The target is the inner membrane protein YeaI from Clostridium scindens, possibly a single domain of it.

Target sequence: MAYKDLLTGLSTRNELEDFMSSHLKNGYSGMLLEIDIHDFRGINLKYGYQMGDRLLKRVAQIAEKMAEGCGVAARIGLDIFAIFFTEEAKREQVYQDYNNKARN

Starting binder, a nanobody: DVQLQESGGGLVQAGGSLRLSCAASGSILGMYAVGWWRQAPGKEREFVARIDNGGDPRLADSVKGRFTISIDSAENTLALQMNRLKPEDTAVYYCFALKYPTYWGQGTQVTVSS

A model of the two together, with the target as the first chain:
Amino acid sequence: MAYKDLLTGLSTRNELEDFMSSHLKNGYSGMLLEIDIHDFRGINLKYGYQMGDRLLKRVAQIAEKMAEGCGVAARIGLDIFAIFFTEEAKREQVYQDYNNKARN
Amino acid sequence: DVQLQESGGGLVQAGGSLRLSCAASGSILGMYAVGWWRQAPGKEREFVARIDNGGDPRLADSVKGRFTISIDSAENTLALQMNRLKPEDTAVYYCFALKYPTYWGQGTQVTVSS
Repeated sequence: MAYKDLLTGLSTRNELEDFMSSHLKNGYSGMLLEIDIHDFRGINLKYGYQMGDRLLKRVAQIAEKMAEGCGVAARIGLDIFAIFFTEEAKREQVYQDYNNKARN
Repeated sequence: DVQLQESGGGLVQAGGSLRLSCAASGSILGMYAVGWWRQAPGKEREFVARIDNGGDPRLADSVKGRFTISIDSAENTLALQMNRLKPEDTAVYYCFALKYPTYWGQGTQVTVSS
């Protein structure tokens, strides 16, 4: 069973790290984007924890949208998010070549 | 290795419905995510829908409210219910499974006539 972040529903740090490690060990490449919320603790102090939680959920929604193809989005810290993108172009090219050979 | 096979494509009138299925040789519940992409003639591949393991379904804006994605764990299949089809939904639909690496099916043609 995969563990999800209870507030945002994103993957956890461990799930992301396991996915990336396996992907790279199998010879595939990717790109990692890390997103930090500037002064998140200050936002909680000024506007309260309910507003902080709403901000976290909004950032998570954006991260999910960015990863909706062949990517993985995770909350990896209090105010830190990460997205690992698999290389769609290289895999797409190999996939198209395979399909062409299969038809022939 | 995971092998994916789509079925259920065909010709349908605009406004009609189709249900696509994707059979997998490995457990779908063991995948990080499963989903559908599509490619219309002369266009780039387009995300349609996916389900992450333990997560809610996510759909592209262009198909929200019309398409539903689901997993049948007993049959080990992924389904895409397509309602209120439009001519612009005409494409080859590909099943994918995100694991290590990503696996793709061969595609099934959906043609929506006006």

No laboratory measurement stands behind anything below: the structures and the effects on binding are all computational predictions.

Round 1: Arg50Lys

In the starting binder, which was the current lead, the substitution Arg50Lys was predicted to loosen binding, so arginine stayed. Residue numbers run sequentially along each chain, and position 50 lies in CDR2, the binder's second variable loop. The change kept the positive charge but replaced arginine's broad, flat end group with lysine's single amine. Neither version settled into a dependable modelled pose, so there were no contacts with which to explain the decline.

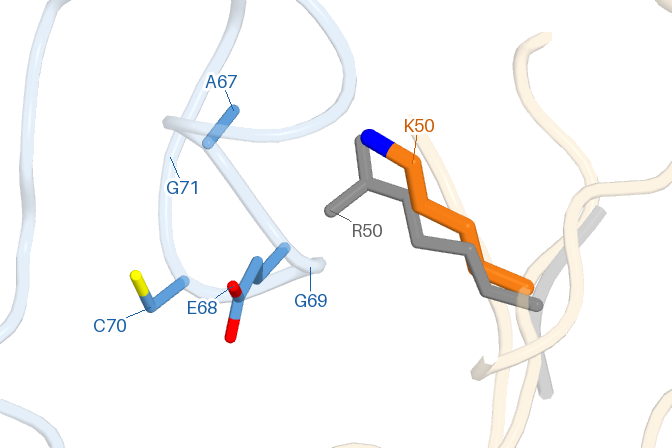
Close-up of Arg50Lys, with the old side chain in gray, the new one in orange and target residues Ala67, Glu68, Gly69, Cys70 and Gly71 in blue. Throughout, dashed lines are the polar contacts of just the one model drawn; the text follows the consensus of the predictions, so the two can differ.

Round 2: Pro57Thr

With Pro57Thr, also in CDR2, the binder's predicted affinity slipped relative to the current lead, and the proline was kept. Threonine is more flexible along the backbone than proline and brings a small polar hydroxyl. Again neither version had a modelled pose firm enough to interpret, so the reason for the loss remained open.

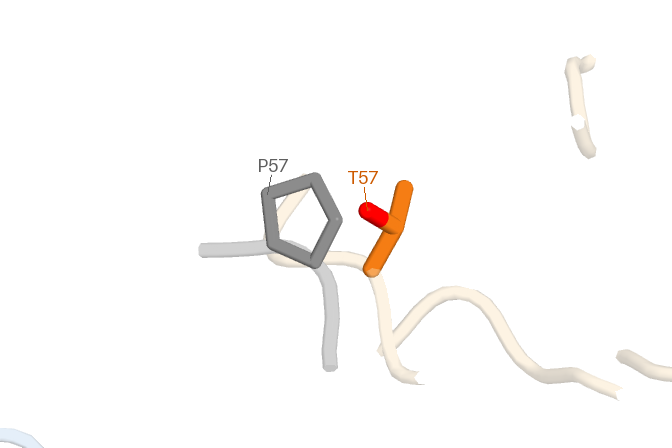
Close-up of Pro57Thr, with no target residue close enough to be drawn.

Round 3: Thr102Tyr

The next substitution was Thr102Tyr, in CDR3, the third variable loop; the call was worse predicted binding than the current lead. Threonine therefore stayed at 102. The change swapped a small polar side chain for a large aromatic one that also carries a hydroxyl. Without a trustworthy pose before or after, the contacts could not say why it fell short in this background.

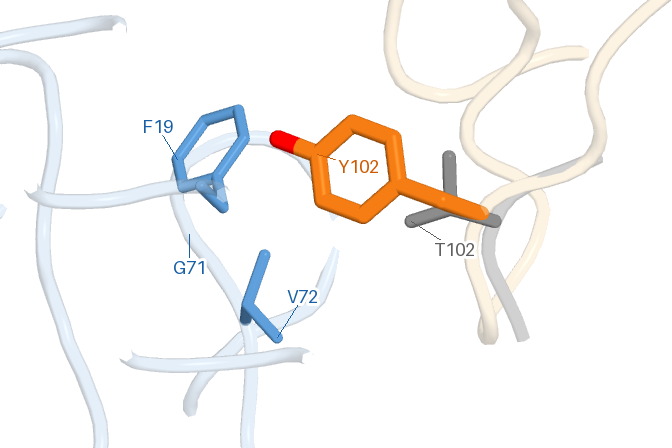
Close-up of Thr102Tyr, with the old binder laid onto the new pose and target residues Phe19, Gly71 and Val72 drawn.

Round 4: Asp56Arg

A single substitution was made in CDR2, Asp56Arg, and the predicted outcome for binding was an improvement. It became the current lead. The old aspartate had no interpretable contacts. In the new model, the Arg56 side chain hydrogen-bonded to the backbone of the target's Thr8 and Gly9, rested against Gly9 and formed a salt bridge with the target's Glu64. Replacing a negative charge with a positive one near an acidic residue probably helped.

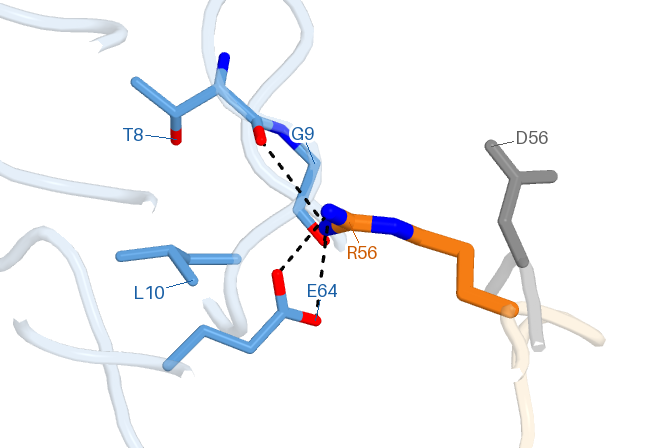
Close-up of Asp56Arg, with target residues Thr8, Gly9, Leu10 and Glu64 drawn.

Round 5: Gly54Ala and Pro101Thr

Gly54Ala in CDR2 and Pro101Thr in CDR3, placed together in the current lead, shifted predicted binding to the target favorably. Both were carried forward. Residue 54 went from grazing the target's Lys4 to resting against it, while residue 101 lay against the target's Tyr28 both before and after.

Elsewhere, the backbone of the binder's Tyr100 gained a hydrogen bond to the target's His23, and Thr102 gained one to Thr86. In exchange, Tyr32 lost a hydrogen bond to the backbone of Phe19, and Arg56 lost its bond to the backbone of Thr8. The extra methyl at 54 may have added useful contact, but the substitutions were made as a pair and neither can be given the credit.

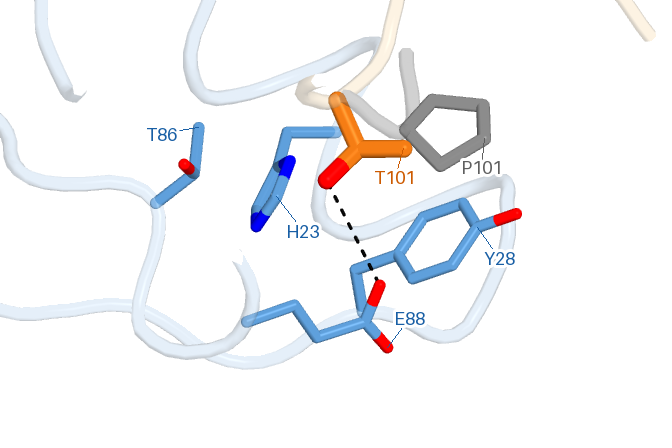
Close-up of Pro101Thr, with target residues His23, Tyr28, Thr86 and Glu88 drawn.

Round 6: Thr102Asn

For Thr102Asn in CDR3, binding was predicted to persist essentially unchanged relative to the current lead, which was left as it stood. Thr102 had hydrogen-bonded to the target's Thr86. Asn102 kept that bond and also lay against Cys70. Elsewhere, the binder's Arg58 came close to the target's Lys65, which has the same charge. One small polar side chain had replaced another, and the preserved hydrogen bond is consistent with the similar result.

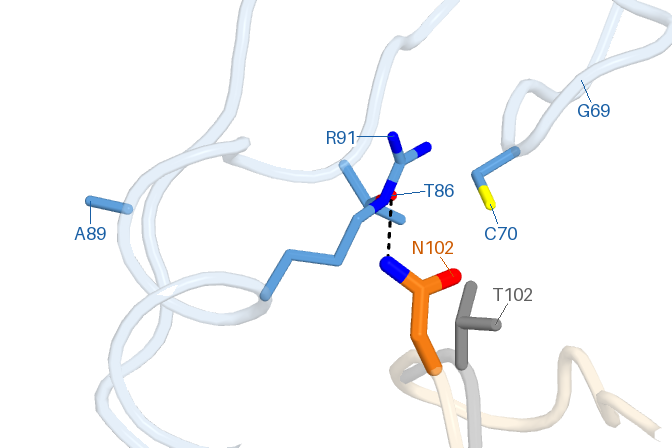
Close-up of Thr102Asn, with target residues Gly69, Cys70, Thr86, Ala89 and Arg91 drawn.

Round 7: Leu98Tyr

Leu98Tyr, in CDR3, produced much looser predicted binding than the current lead, so leucine was retained. Leu98 had nestled against the target's Phe19, a contact between two greasy side chains. With tyrosine there, the model no longer gave a dependable pose. Tyrosine is bulkier and more polar than leucine, and the likeliest reading is that this spot could not accommodate the change.

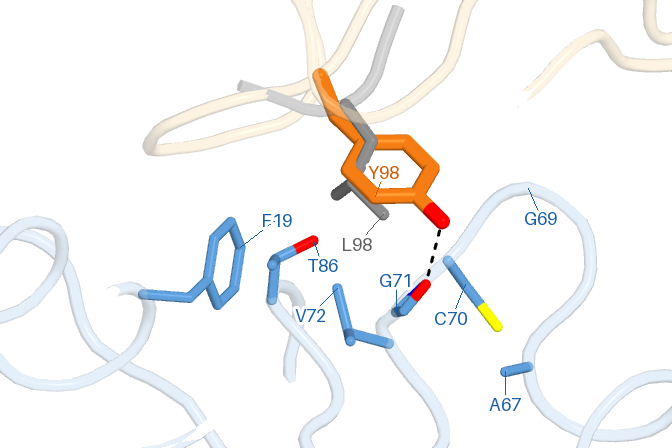
Close-up of Leu98Tyr, with target residues Phe19, Ala67, Gly69, Cys70, Gly71, Val72 and Thr86 drawn.

Round 8: Asn53Gln

Where Asn53Gln was made in CDR2, the binder's predicted affinity slipped below that of the current lead, and asparagine was kept. The Asn53 side chain had hydrogen-bonded to both Lys4 and Glu15 of the target; Gln53 held on to Glu15 only. The neighboring Ala54 also lost its contact with Lys4, and Arg56 moved close to that lysine, like charge facing like.

One unfavorable feature did disappear, the binder's Asp52 no longer lying near the target's Glu64, but this did not rescue the result. Glutamine has the same amide group on a longer side chain, and that extra length probably disturbed the contacts around Lys4.

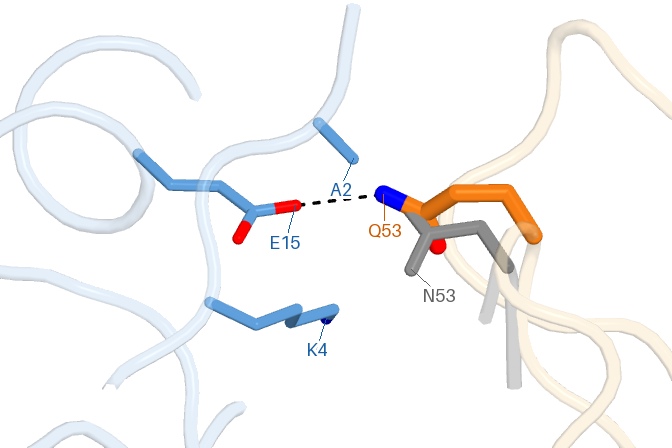
Close-up of Asn53Gln, with target residues Ala2, Lys4 and Glu15 drawn.

Round 9: Arg50Gly

Position 50 in CDR2 came up again, this time as Arg50Gly; the call was worse predicted binding than the current lead. Arginine stayed. Now there was a pose to read: the Arg50 side chain had hydrogen-bonded to the backbone of the target's Ala67 and Gly71 and lain against Glu68. Gly50 made no lasting contact with the target. The simplest inference is that glycine, having no side chain, could not replace what arginine had supplied.

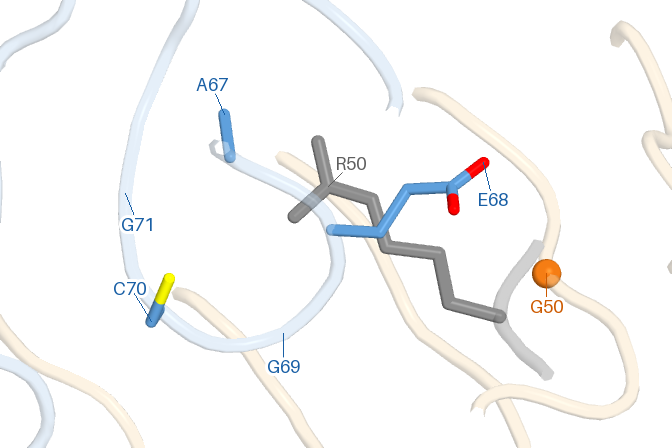
Close-up of Arg50Gly, with target residues Ala67, Glu68, Gly69, Cys70 and Gly71 drawn.

Round 10: Thr102Tyr

Thr102Tyr returned, now in a binder already carrying Arg56, Ala54 and Thr101, and the predicted outcome for binding was a large improvement. It became the current lead. Thr102 had made a single hydrogen bond, to the target's Thr86. The Tyr102 side chain instead hydrogen-bonded to the backbone of Gly69 and Gly71 and lay across Gly69, Cys70 and Gly71.

The whole pose shifted as well. The binder's Trp37 came to rest on Glu68, and Tyr103 gained a hydrogen bond to Tyr28. Arg50 gave up its hydrogen bonds to the backbone of Ala67 and Gly71, and Asp52 no longer sat near the like-charged Glu64. A broad aromatic side chain with a hydroxyl seems well suited to this glycine-rich stretch. The same substitution had been predicted to hurt the starting binder, so its value appears to depend on the surrounding sequence and pose.

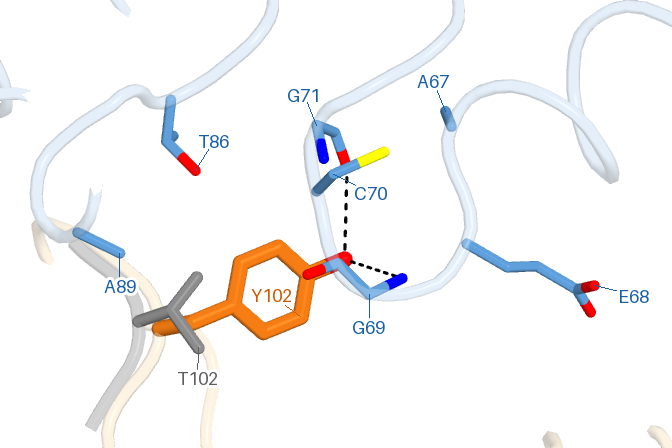
Close-up of Thr102Tyr, with target residues Ala67, Glu68, Gly69, Cys70, Gly71, Thr86 and Ala89 drawn.

Round 11: Leu29Ser and Gly30Ser

Leu29Ser and Gly30Ser, made together in CDR1, the first variable loop, left predicted binding to the target about where it was. The current lead was unchanged. Neither the original residues nor the serines had a steady contact with the target, which fits the small effect.

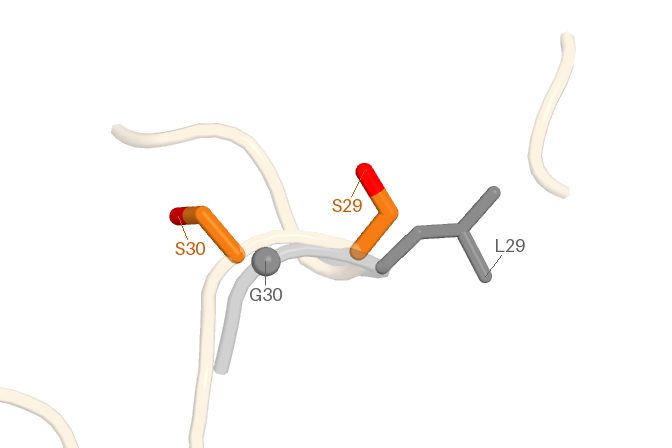
Close-up of Leu29Ser and Gly30Ser, with no target residue close enough to be drawn.

Round 12: Tyr32His and Thr101Val

For the pair Tyr32His, in CDR1, and Thr101Val, in CDR3, predicted binding deteriorated sharply relative to the current lead. Neither was kept. Tyr32 had hydrogen-bonded to the target's Ser11 and lain against Glu15, Phe19 and Val72; His32 kept only Phe19 and Val72. Residue 101 stayed against Tyr28 in both versions.

Arg50 formed a new salt bridge with Glu64, and Arg56 moved against Lys4, yet the predicted loss was still large. The smaller ring at 32 may have cost important contacts, but the pairing leaves the share of each substitution unsettled.

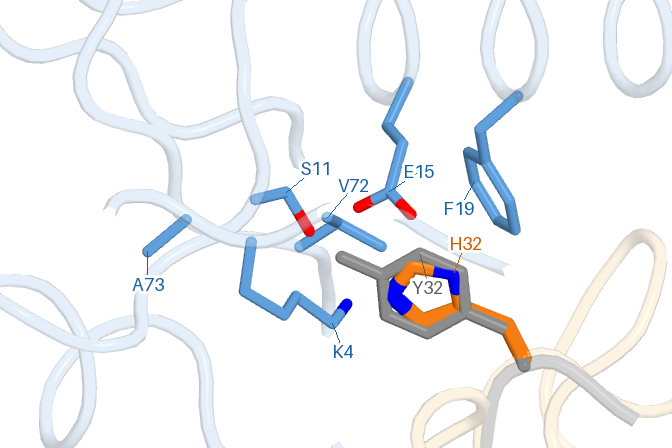
Close-up of Tyr32His, with target residues Lys4, Ser11, Glu15, Phe19, Val72 and Ala73 drawn.

Round 13: Gly30Ser

Gly30Ser, tried alone in CDR1, gave predicted binding roughly equivalent to that of the current lead, which kept its glycine. Neither residue made a steady contact with the target. A small polar side chain pointing at nothing in particular would be expected to matter little.

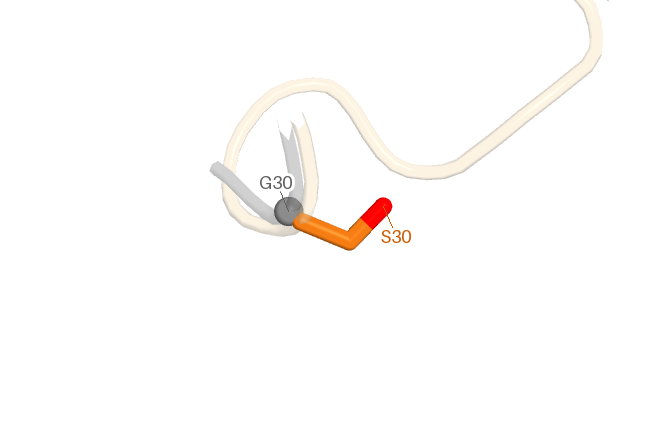
Close-up of Gly30Ser, with no target residue close enough to be drawn.

Round 14: Tyr100Trp

Where Tyr100Trp was made in CDR3, the binder's predicted affinity dropped far below that of the current lead, and tyrosine was retained. Tyr100 had rested against the target's Asn26 and Tyr28, while its backbone hydrogen-bonded to His23. With Trp100, no dependable pose remained. Both residues are aromatic, so the larger size of tryptophan is a plausible cause.

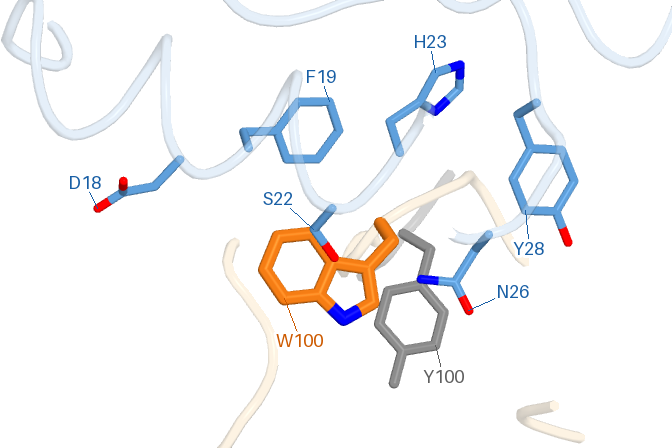
Close-up of Tyr100Trp, with the variant laid onto the earlier design's pose and target residues Asp18, Phe19, Ser22, His23, Asn26 and Tyr28 drawn.

Round 15: Pro57Thr

Pro57Thr was repeated in the improved background; the call was no real difference in predicted binding from the current lead. Proline stayed. Neither residue held a steady contact with the target, in keeping with the small effect. The earlier predicted decline from this substitution, in the starting binder, did not recur here.

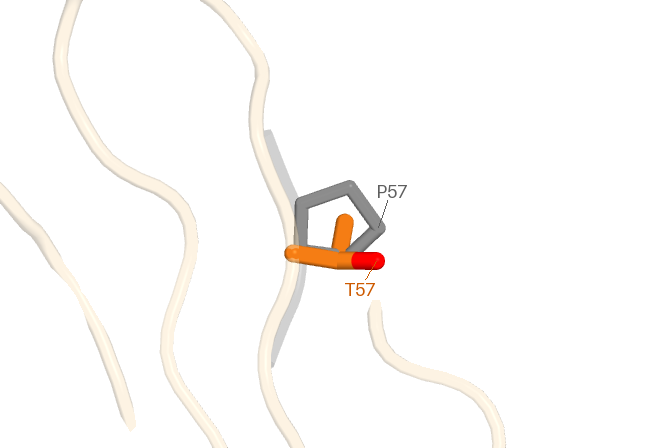
Close-up of Pro57Thr, with no target residue close enough to be drawn.

Round 16: Tyr32Lys and Arg58Lys

Two substitutions were made together, Tyr32Lys in CDR1 and Arg58Lys in CDR2, and the predicted outcome for binding was a steep decline. Both original residues stayed. Tyr32 had its hydrogen bond to Ser11 and its contacts with Glu15, Phe19 and Val72. Arg58 had lain against Glu64 and formed salt bridges with Glu64 and Glu68.

No dependable pose survived the double change. Lysine at 32 replaced an aromatic ring with a flexible charged chain, a poor match for Phe19 and Val72, though the pair cannot show how much each substitution contributed.

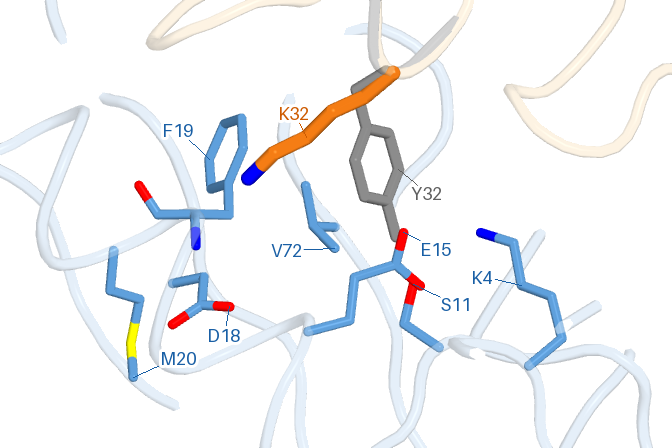
Close-up of Tyr32Lys, with the variant laid onto the earlier design's pose and target residues Lys4, Ser11, Glu15, Asp18, Phe19, Met20 and Val72 drawn.

Round 17: Arg58Asp

Arg58Asp, placed alone in the current lead, shifted predicted binding strongly in the unfavorable direction. Arginine was kept. Its salt bridges with the target's Glu64 and Glu68 had no counterpart in the variant, which lacked a dependable pose. Aspartate would bring a negative charge toward two negative residues, so repulsion is a likely reason.

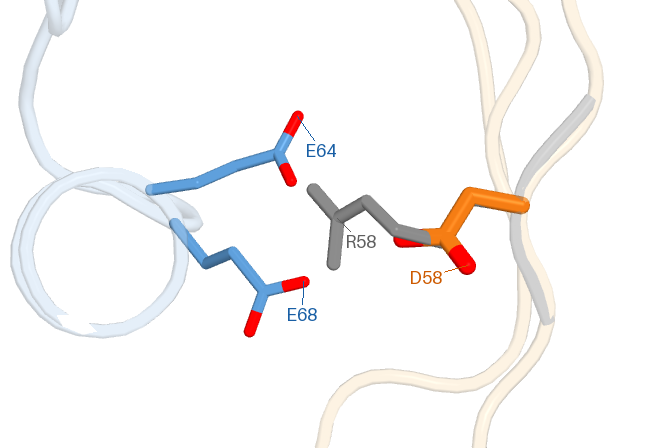
Close-up of Arg58Asp, with the variant laid onto the earlier design's pose and target residues Glu64 and Glu68 drawn.

Round 18: Tyr102Lys

With Tyr102Lys in CDR3, binding was predicted to be far weaker than in the current lead, so tyrosine stayed. Lys102 still touched Cys70, and it gained a hydrogen bond to the backbone of Thr86 and a salt bridge with Glu87. It lost the hydrogen bonds to the backbone of Gly69 and Gly71.

The surroundings changed too. Arg50 regained hydrogen bonds to the backbone of Ala67, Gly69 and Gly71, but Trp37 left Glu68, Arg58 lost its salt bridge with Glu64, and Tyr103 lost its bond to Tyr28. The new charge pair apparently did not make up for the missing aromatic ring and the contacts that went with it.

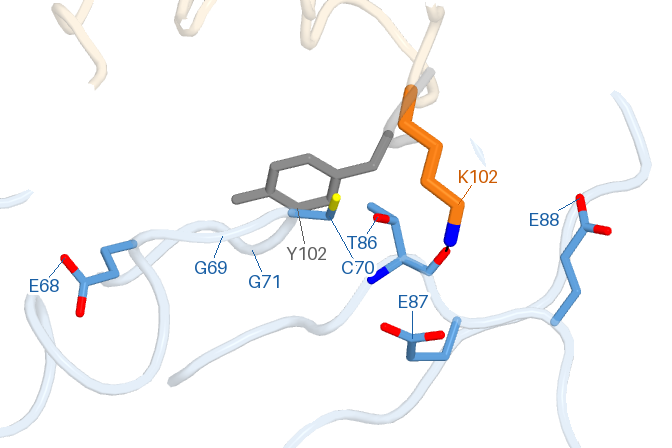
Close-up of Tyr102Lys, with target residues Glu68, Gly69, Cys70, Gly71, Thr86, Glu87 and Glu88 drawn.

The best design overall

The best predicted binder was the one from round 10, carrying Asp56Arg, Gly54Ala, Pro101Thr and Thr102Tyr. Its binding was predicted to be far better than the starting design's.

Best binder sequence: DVQLQESGGGLVQAGGSLRLSCAASGSILGMYAVGWWRQAPGKEREFVARIDNAGRPRLADSVKGRFTISIDSAENTLALQMNRLKPEDTAVYYCFALKYTYYWGQGTQVTVSS

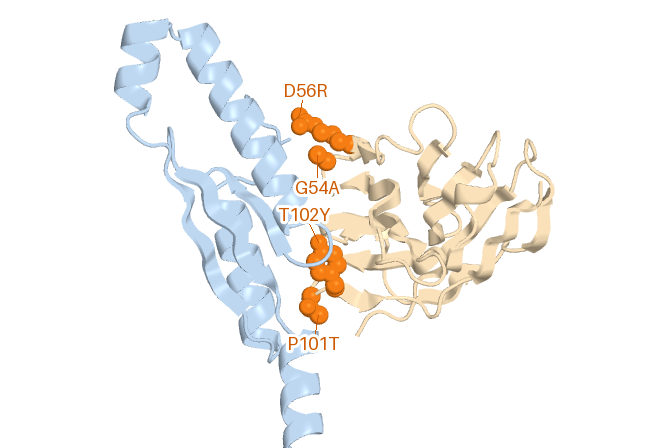
The whole complex, with the target in pale blue, the binder in pale orange and the side chains that differ from the start shown as orange spheres.

What this target wants from a binder

The predictions favor an aromatic residue with a hydroxyl at 102, set against the target's Gly69, Cys70 and Gly71. Threonine and lysine both fared far worse there in the improved pose, and asparagine only matched threonine before that pose formed. They also favor tyrosine at 100, near Asn26 and Tyr28, where tryptophan was poorly tolerated, and a greasy leucine at 98 against Phe19.

Position 58 should carry arginine to meet Glu64 and Glu68, and a negative charge there is best avoided. Lysine at 58 was tried only alongside a change at 32. Tyrosine at 32 looks valuable against Ser11, Glu15, Phe19 and Val72, although both of its replacements came paired with other changes. Asparagine at 53 suits Lys4 and Glu15 better than the longer glutamine.

Some positions are less certain. Arg56 helped when introduced, but it is not among the main contacts of the best model. Ala54 and Thr101 arrived together, so their separate worth is unknown. Arg50 outperformed lysine and glycine in earlier backgrounds, but gave up its backbone hydrogen bonds once Tyr102 arrived. Positions 29, 30 and 57 make no steady contact and tolerated substitution in the improved binder, so they offer little direct leverage. Finally, Thr102Tyr and Pro57Thr both fared differently in different backgrounds, which favors retesting a substitution after the pose changes.